Substitutions in a minibinder against a Plantibacter protein

The target is the Plantibacter protein annotated as Bacteriocin-protection, YdeI or OmpD-Associated.

Target sequence: MGRHADVGAAPLSATGTVVRLRPDLEEAIDDAGRLSFFRGLPNSAQRELAMWVERSDDAHRDARIEAVIELLAQRAVELRTAAPARTAGGQRR

Starting binder sequence: SIFRRAKRKMRREEAELPSPDARELIQILIRMVEEYERSGTEEAREIVRFLAVAVNRVVAFFRRNQ

Predicted complex (target, then binder):
Amino acid sequence: MGRHADVGAAPLSATGTVVRLRPDLEEAIDDAGRLSFFRGLPNSAQRELAMWVERSDDAHRDARIEAVIELLAQRAVELRTAAPARTAGGQRR
Amino acid sequence: SIFRRAKRKMRREEAELPSPDARELIQILIRMVEEYERSGTEEAREIVRFLAVAVNRVVAFFRRNQ
């Protein structure tokens, strides 16, 4: 499988292209079900949103995280809350 | 175009919000739309339509919290 060569496929010293998120922001996005959507945005957009959150002082940080979630969750909230994830957690097996 | 209409809406919303935080976030959205406009794909159009609607939630959020 030539496609799976982690090391042989131009090991990517350019790994700095992955935008790092501090855990509170990343967990909030993931809890909203939108982490994959966020990672599909252009890297520049990911970086600007993350930096926007990081530039805040502690008093404003939670509000900026919440604003990012409001932005990202618009469509997923309408689709996912009407869909299957709710029933899986509530059933006993 | 859908890209220019989305940017026009976002600029209108930005001008009506006094919060620097809100303006900065909307400016990020405008830059996203510009990047998608350069690609011009159907996927880009769908995401821009999403962003144009999502900005309503962002505006409501900042107005609630002012």

All structures and binding outcomes here are computed predictions, not laboratory measurements.

1. Q: Does changing the binder's aspartate 21 to asparagine and leucine 29 to lysine hurt binding? A: Yes, predicted binding suffers greatly. In the starting design, Asp21 forms a salt bridge with target Arg64, and Leu29 rests against target Leu71. The variant cannot be placed reliably, perhaps because it removes a paired charge and puts another against a nonpolar side chain.

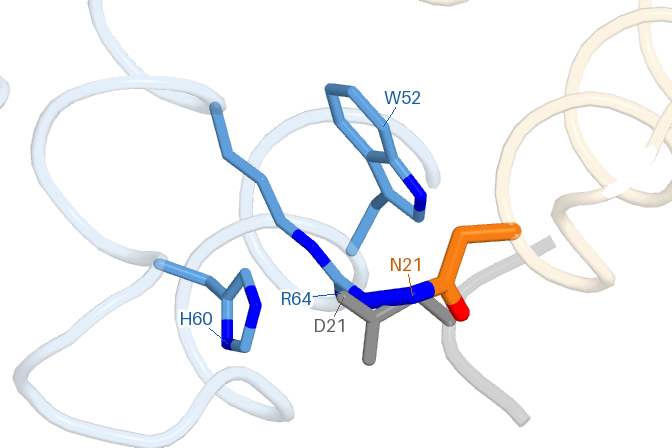
Aspartate 21 to asparagine, with the old side chain gray, the new one orange, and target Trp52, His60 and Arg64 blue. Throughout, dashed lines are the polar contacts of just the one model drawn; some don't hold up in repeat predictions, and the text doesn't count them.

2. Q: Would the binder bind better or worse after leucine 25 to histidine and phenylalanine 61 to leucine? A: Far worse, the prediction says, with no dependable bound structure. Leu25 originally meets target Trp52, while Phe61 spans target Ala63, Glu66, Ala67 and Glu70. Added polarity at 25 or reduced coverage at 61 could be responsible.

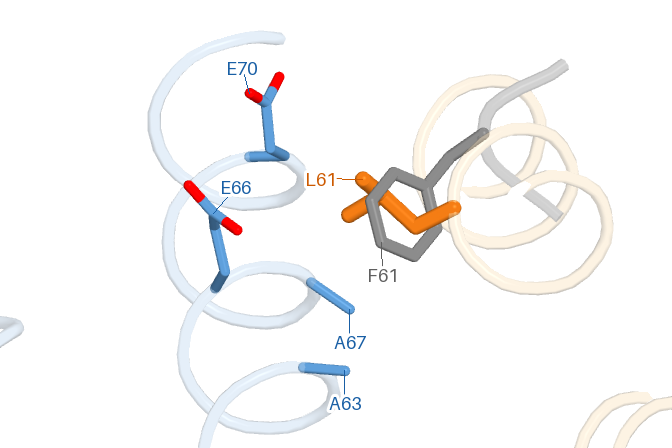
Phenylalanine 61 to leucine, beside target Ala63, Glu66, Ala67 and Glu70.

3. Q: If the running best acquires tyrosine 36 to phenylalanine and arginine 57 to histidine, which way does binding move? A: It is predicted to stay about level. Either ring at 36 contacts target Pro42. His57 keeps the hydrogen bond to target Gln74 but loses arginine's salt bridge and backbone hydrogen bond with target Glu70, suggesting these are dispensable.

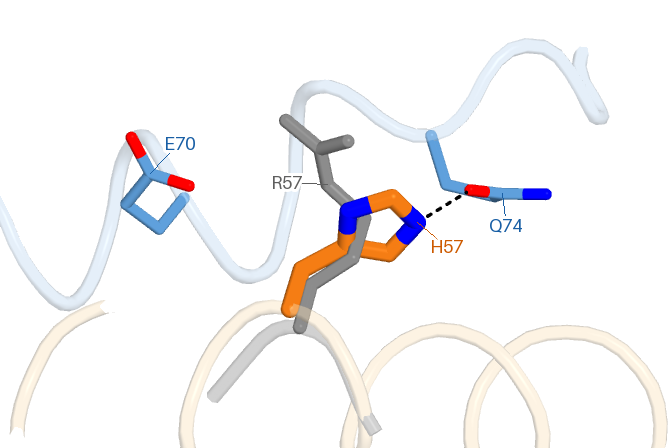
Arginine 57 to histidine, near target Glu70 and Gln74.

4. Q: How does arginine 57 to lysine rate as a modification to the binder? A: About neutral for predicted binding. Lys57 lies against target Gln74 without arginine's hydrogen bonds or its salt bridge to target Glu70. Again, those polar links seem to add little.

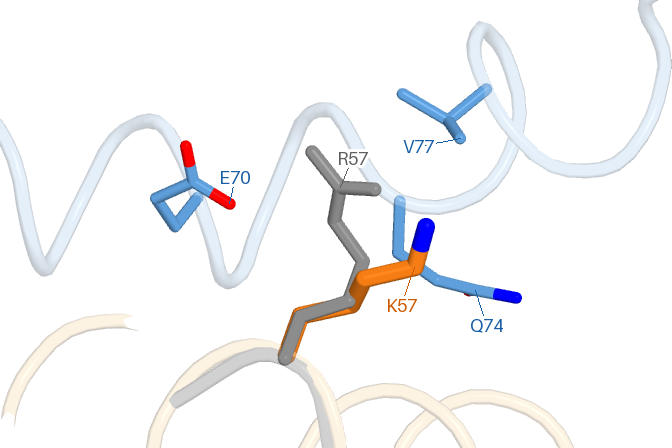
Arginine 57 to lysine, with target Glu70, Gln74 and Val77.

5. Q: With arginine 31 to tyrosine and arginine 57 to isoleucine, does the binder hold on any differently? A: Yes, its modelled hold is far weaker and its placement uncertain. Neither new residue can replace the salt bridges from Arg31 to target Glu48 and from Arg57 to target Glu70. The earlier tolerance at 57 casts suspicion on 31, though isoleucine may simply fit poorly.

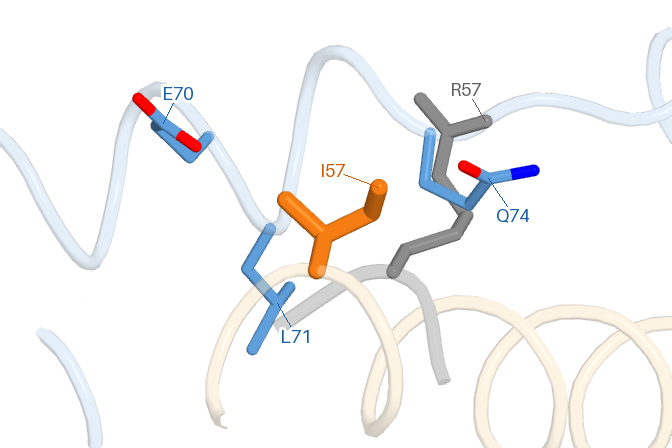
Arginine 57 to isoleucine, near target Glu70, Leu71 and Gln74.

6. Q: Is changing the binder's tyrosine 36 to phenylalanine and serine 39 to methionine neutral? A: No, predicted binding improves, and this variant becomes the running best. Ser39 has no steady partner, whereas Met39 joins Phe36 against target Pro42, plausibly extending the nonpolar cover. Binder Ile47 and Leu51 also gain contacts with target Leu41 and Leu71, respectively.

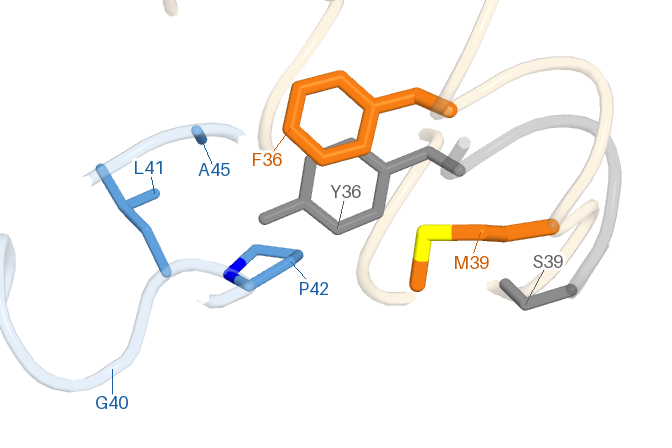
Tyrosine 36 to phenylalanine and serine 39 to methionine, with target Gly40, Leu41, Pro42 and Ala45.

7. Q: Does returning the binder's phenylalanine 36 to tyrosine hurt binding? A: Yes, computed binding suffers, so Phe36 stays. Both rings touch target Pro42, and the contacts do not explain the difference. The added hydroxyl may be less welcome in these nonpolar surroundings.

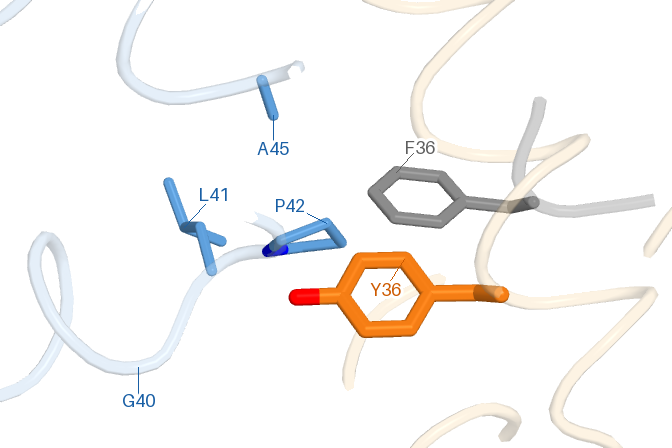
Phenylalanine 36 to tyrosine, beside target Leu41, Pro42 and Ala45.

8. Q: Would the binder do better or worse after glutamate 24 to isoleucine and phenylalanine 62 to tryptophan? A: Much worse in the prediction, which settles on no reliable arrangement. Isoleucine cannot keep Glu24's salt bridges to target Arg55 and Arg64, and tryptophan may crowd Phe62's place against target Trp52 and Ala67. Either could explain the loss.

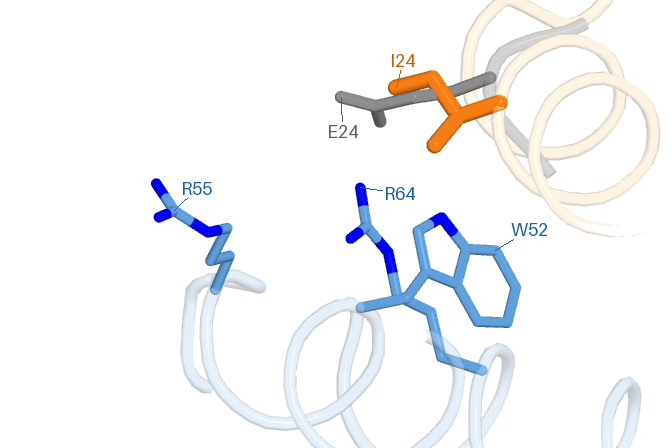
Glutamate 24 to isoleucine, near target Trp52, Arg55 and Arg64.

9. Q: If the running best takes on leucine 51 to isoleucine, where does binding go? A: Probably nowhere, as the prediction stays flat. Leu51 sits against target Leu71, which Ile51 only grazes. That contact may be minor, or new ones may compensate, such as binder Met32 with target Leu49.

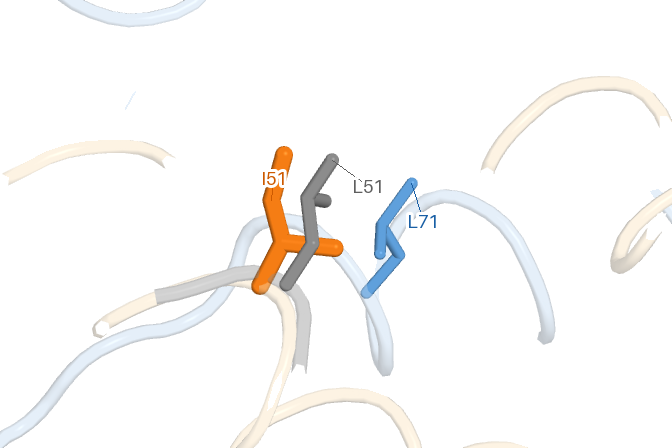
Leucine 51 to isoleucine, beside target Leu71.

10. Q: How do aspartate 21 to glutamate and alanine 54 to leucine rate in the binder? A: Very harmful to predicted binding. Glu21 keeps the salt bridge to target Arg64 and adds target His60, while Leu54 keeps target Leu71 and adds target Gln74. However, binder Ile47 and Leu51 lose their contacts with target Leu41 and Leu71. The larger side chains may prop the surfaces apart.

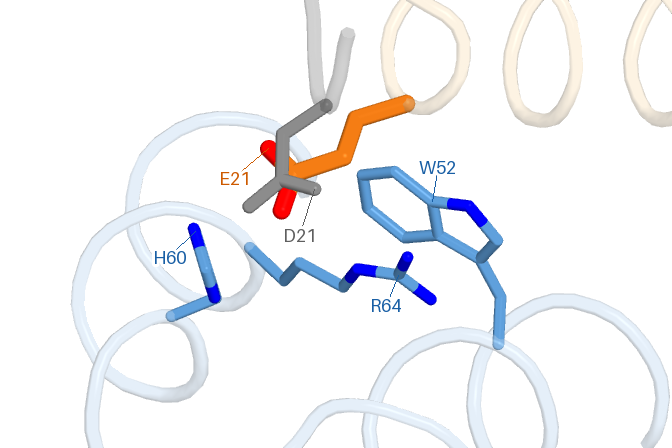
Aspartate 21 to glutamate, with target Trp52, His60 and Arg64.

11. Q: With leucine 29 to lysine and phenylalanine 50 to aspartate, does the binder grip differently? A: Yes, its expected grip is far weaker. Lys29 still touches target Leu71, but Asp50 trades phenylalanine's contacts with target Phe37, Leu72 and Gln74 for one with target Arg75. Bringing charges to this largely nonpolar patch is probably costly.

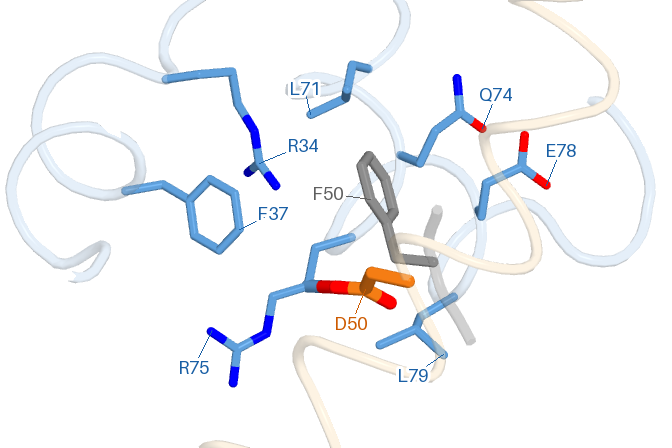
Phenylalanine 50 to aspartate, near target Phe37, Leu71, Gln74 and Arg75.

12. Q: Is changing the binder's phenylalanine 36 to tyrosine and phenylalanine 50 to leucine neutral? A: No, it benefits predicted binding, and both substitutions carry forward. Tyr36 stays on target Pro42 and is unfavorable alone in variant 7, so the credit goes to Leu50. Leucine gives up target Phe37 and Leu72 and merely brushes target Gln74. Meanwhile, binder Leu25, Ile28 and Arg31 gain packing against target Ala67, Leu49 and Glu48, respectively, so the smaller residue may let their helix settle closer.

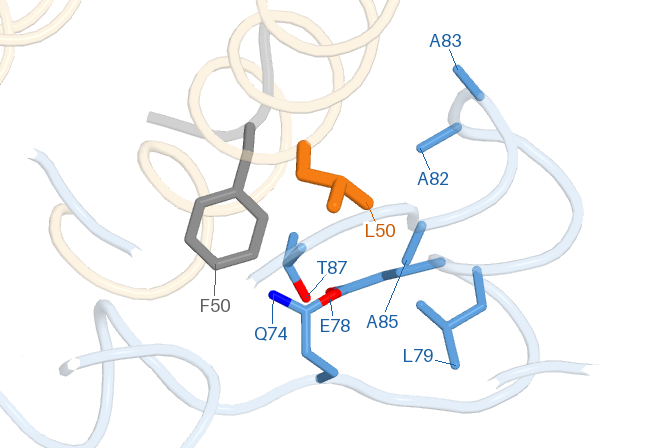
Phenylalanine 50 to leucine, with target Gln74, Glu78, Leu79 and Ala82.

13. Q: Does changing the binder's leucine 25 to phenylalanine and leucine 29 to arginine hurt? A: Yes, predicted binding falls sharply, leaving no trustworthy complex. Leu25 had contacted target Trp52 and Ala67, and Leu29 target Leu71. A bulky ring, a buried charge or both may disrupt this hydrophobic cluster.

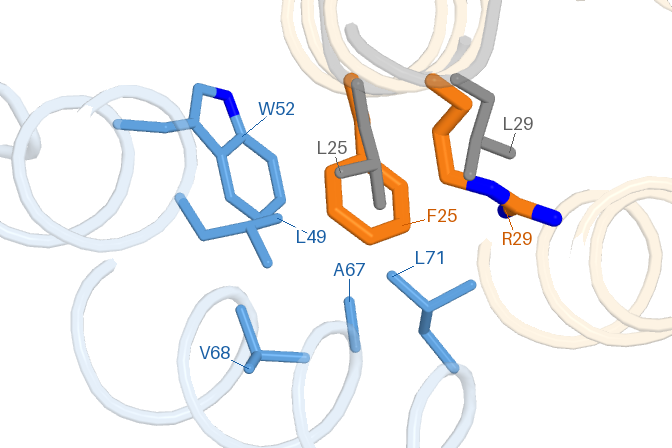
Leucine 25 to phenylalanine and leucine 29 to arginine, near target Trp52, Ala67 and Leu71.

14. Q: Would the binder bind better or worse after leucine 29 to methionine? A: Better, by prediction, making this the running best. Met29 preserves the contact with target Leu71, which binder Leu25 now reaches too. A flexible, nonpolar methionine may let both fit around it.

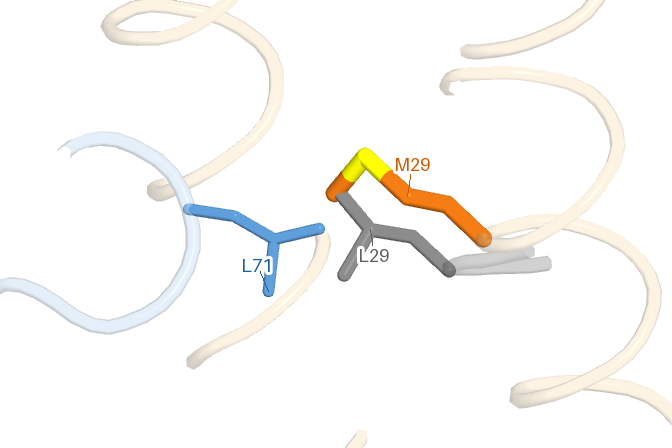
Leucine 29 to methionine, beside target Leu71.

15. Q: If the running best acquires leucine 25 to isoleucine, which direction does binding take? A: Modelled binding hardly moves, so Leu25 stays. Ile25 retains target Trp52, Ala67 and Leu71 and adds target Val68, while the binder's own Arg64 loses a salt bridge to target Glu70. Either aliphatic shape seems to suit the site.

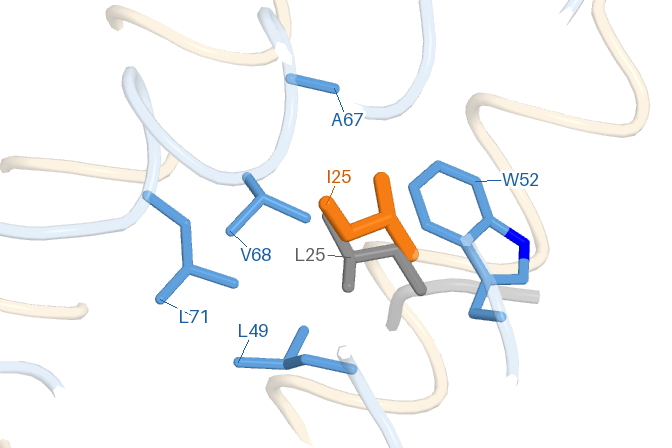
Leucine 25 to isoleucine, with target Trp52, Ala67, Val68 and Leu71.

16. Q: How do aspartate 21 to glutamate and tyrosine 36 to glutamate rate in the binder? A: Highly damaging to computed binding, with no convincing placement. Tyr36's ring on target Pro42 gives way to a charge, and Asp21, the partner of target Arg64, is lengthened. Glu21 can still form that bridge in variant 10, but that variant also fares badly, so neither substitution is cleared.

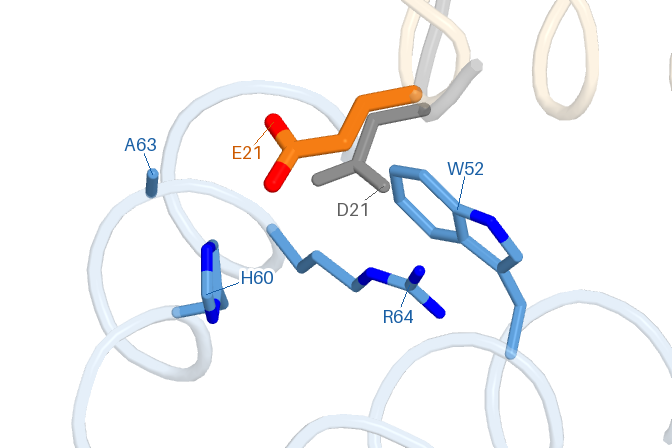
Aspartate 21 to glutamate, overlaid on the earlier design's pose near target Trp52, His60, Ala63 and Arg64.

17. Q: With methionine 39 to glutamine, does the binder hold on any differently? A: Not really; predicted binding is similar, and Met39 stays. Gln39 only skims target Pro42, and binder Glu35 loses its hydrogen bond to target Ser44. Methionine's closer packing therefore appears nonessential.

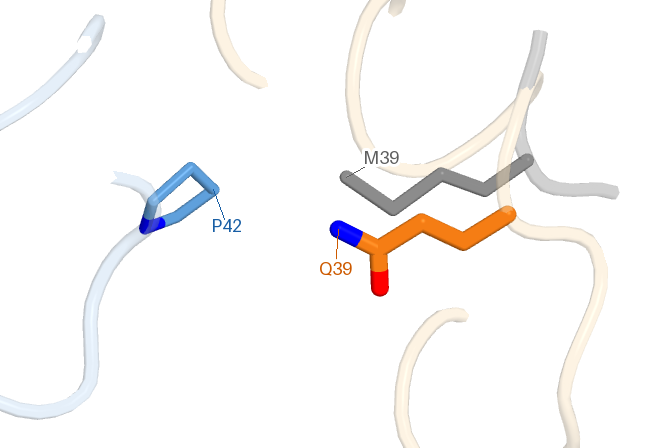
Methionine 39 to glutamine, beside target Pro42.

18. Q: Is changing the binder's leucine 25 to glycine and alanine 54 to methionine neutral? A: No, it is predicted to be severely detrimental, and the bound arrangement is unresolved. Glycine removes the side chain touching target Trp52, Ala67 and Leu71 and may loosen the helix. Methionine may also overfill Ala54's space against target Leu71.

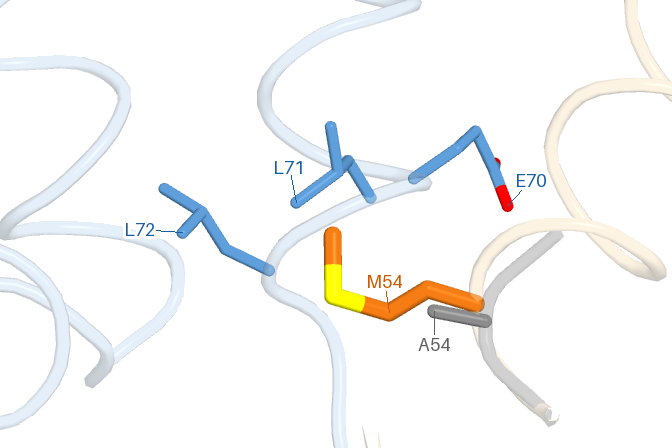
Alanine 54 to methionine, overlaid on the earlier design's pose near target Glu70, Leu71 and Leu72.

The overall best is variant 14, which has a confidently modelled interface and far better predicted binding than the start. Its net substitutions are leucine 29 to methionine, serine 39 to methionine and phenylalanine 50 to leucine.

Final binder sequence: SIFRRAKRKMRREEAELPSPDARELIQIMIRMVEEYERMGTEEAREIVRLLAVAVNRVVAFFRRNQ

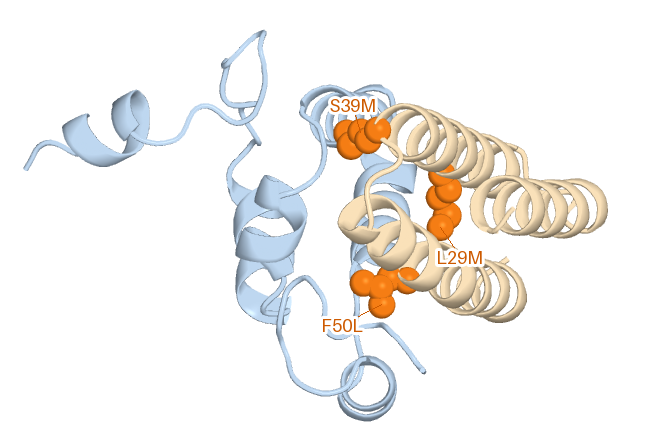
The final complex, with the target pale blue, the binder pale orange and side chains that differ from the start as orange spheres.

The predictions favor a nonpolar binder face over target Trp52, Ala67 and Leu71: leucine or isoleucine at 25, methionine at 29 and a small alanine at 54, supported by binder Ile28, Val58, Phe61 and Phe62. Leucine is favored over phenylalanine at 50. An aromatic ring at 36 covers target Pro42, where phenylalanine beats tyrosine alongside binder Phe50 but is untested alongside Leu50.

Around this core, the favored designs pair binder Asp21 and Glu24 with target Arg64, and binder Arg31 with target Glu48, while binder positions 39, 51 and 57 tolerate some variation. The predictions discourage removing those charge pairs, placing charge at 29, 36 or 50, enlarging 54, or using glycine or a ring at 25. Each of these warnings comes from paired substitutions, so individual blame remains an inference.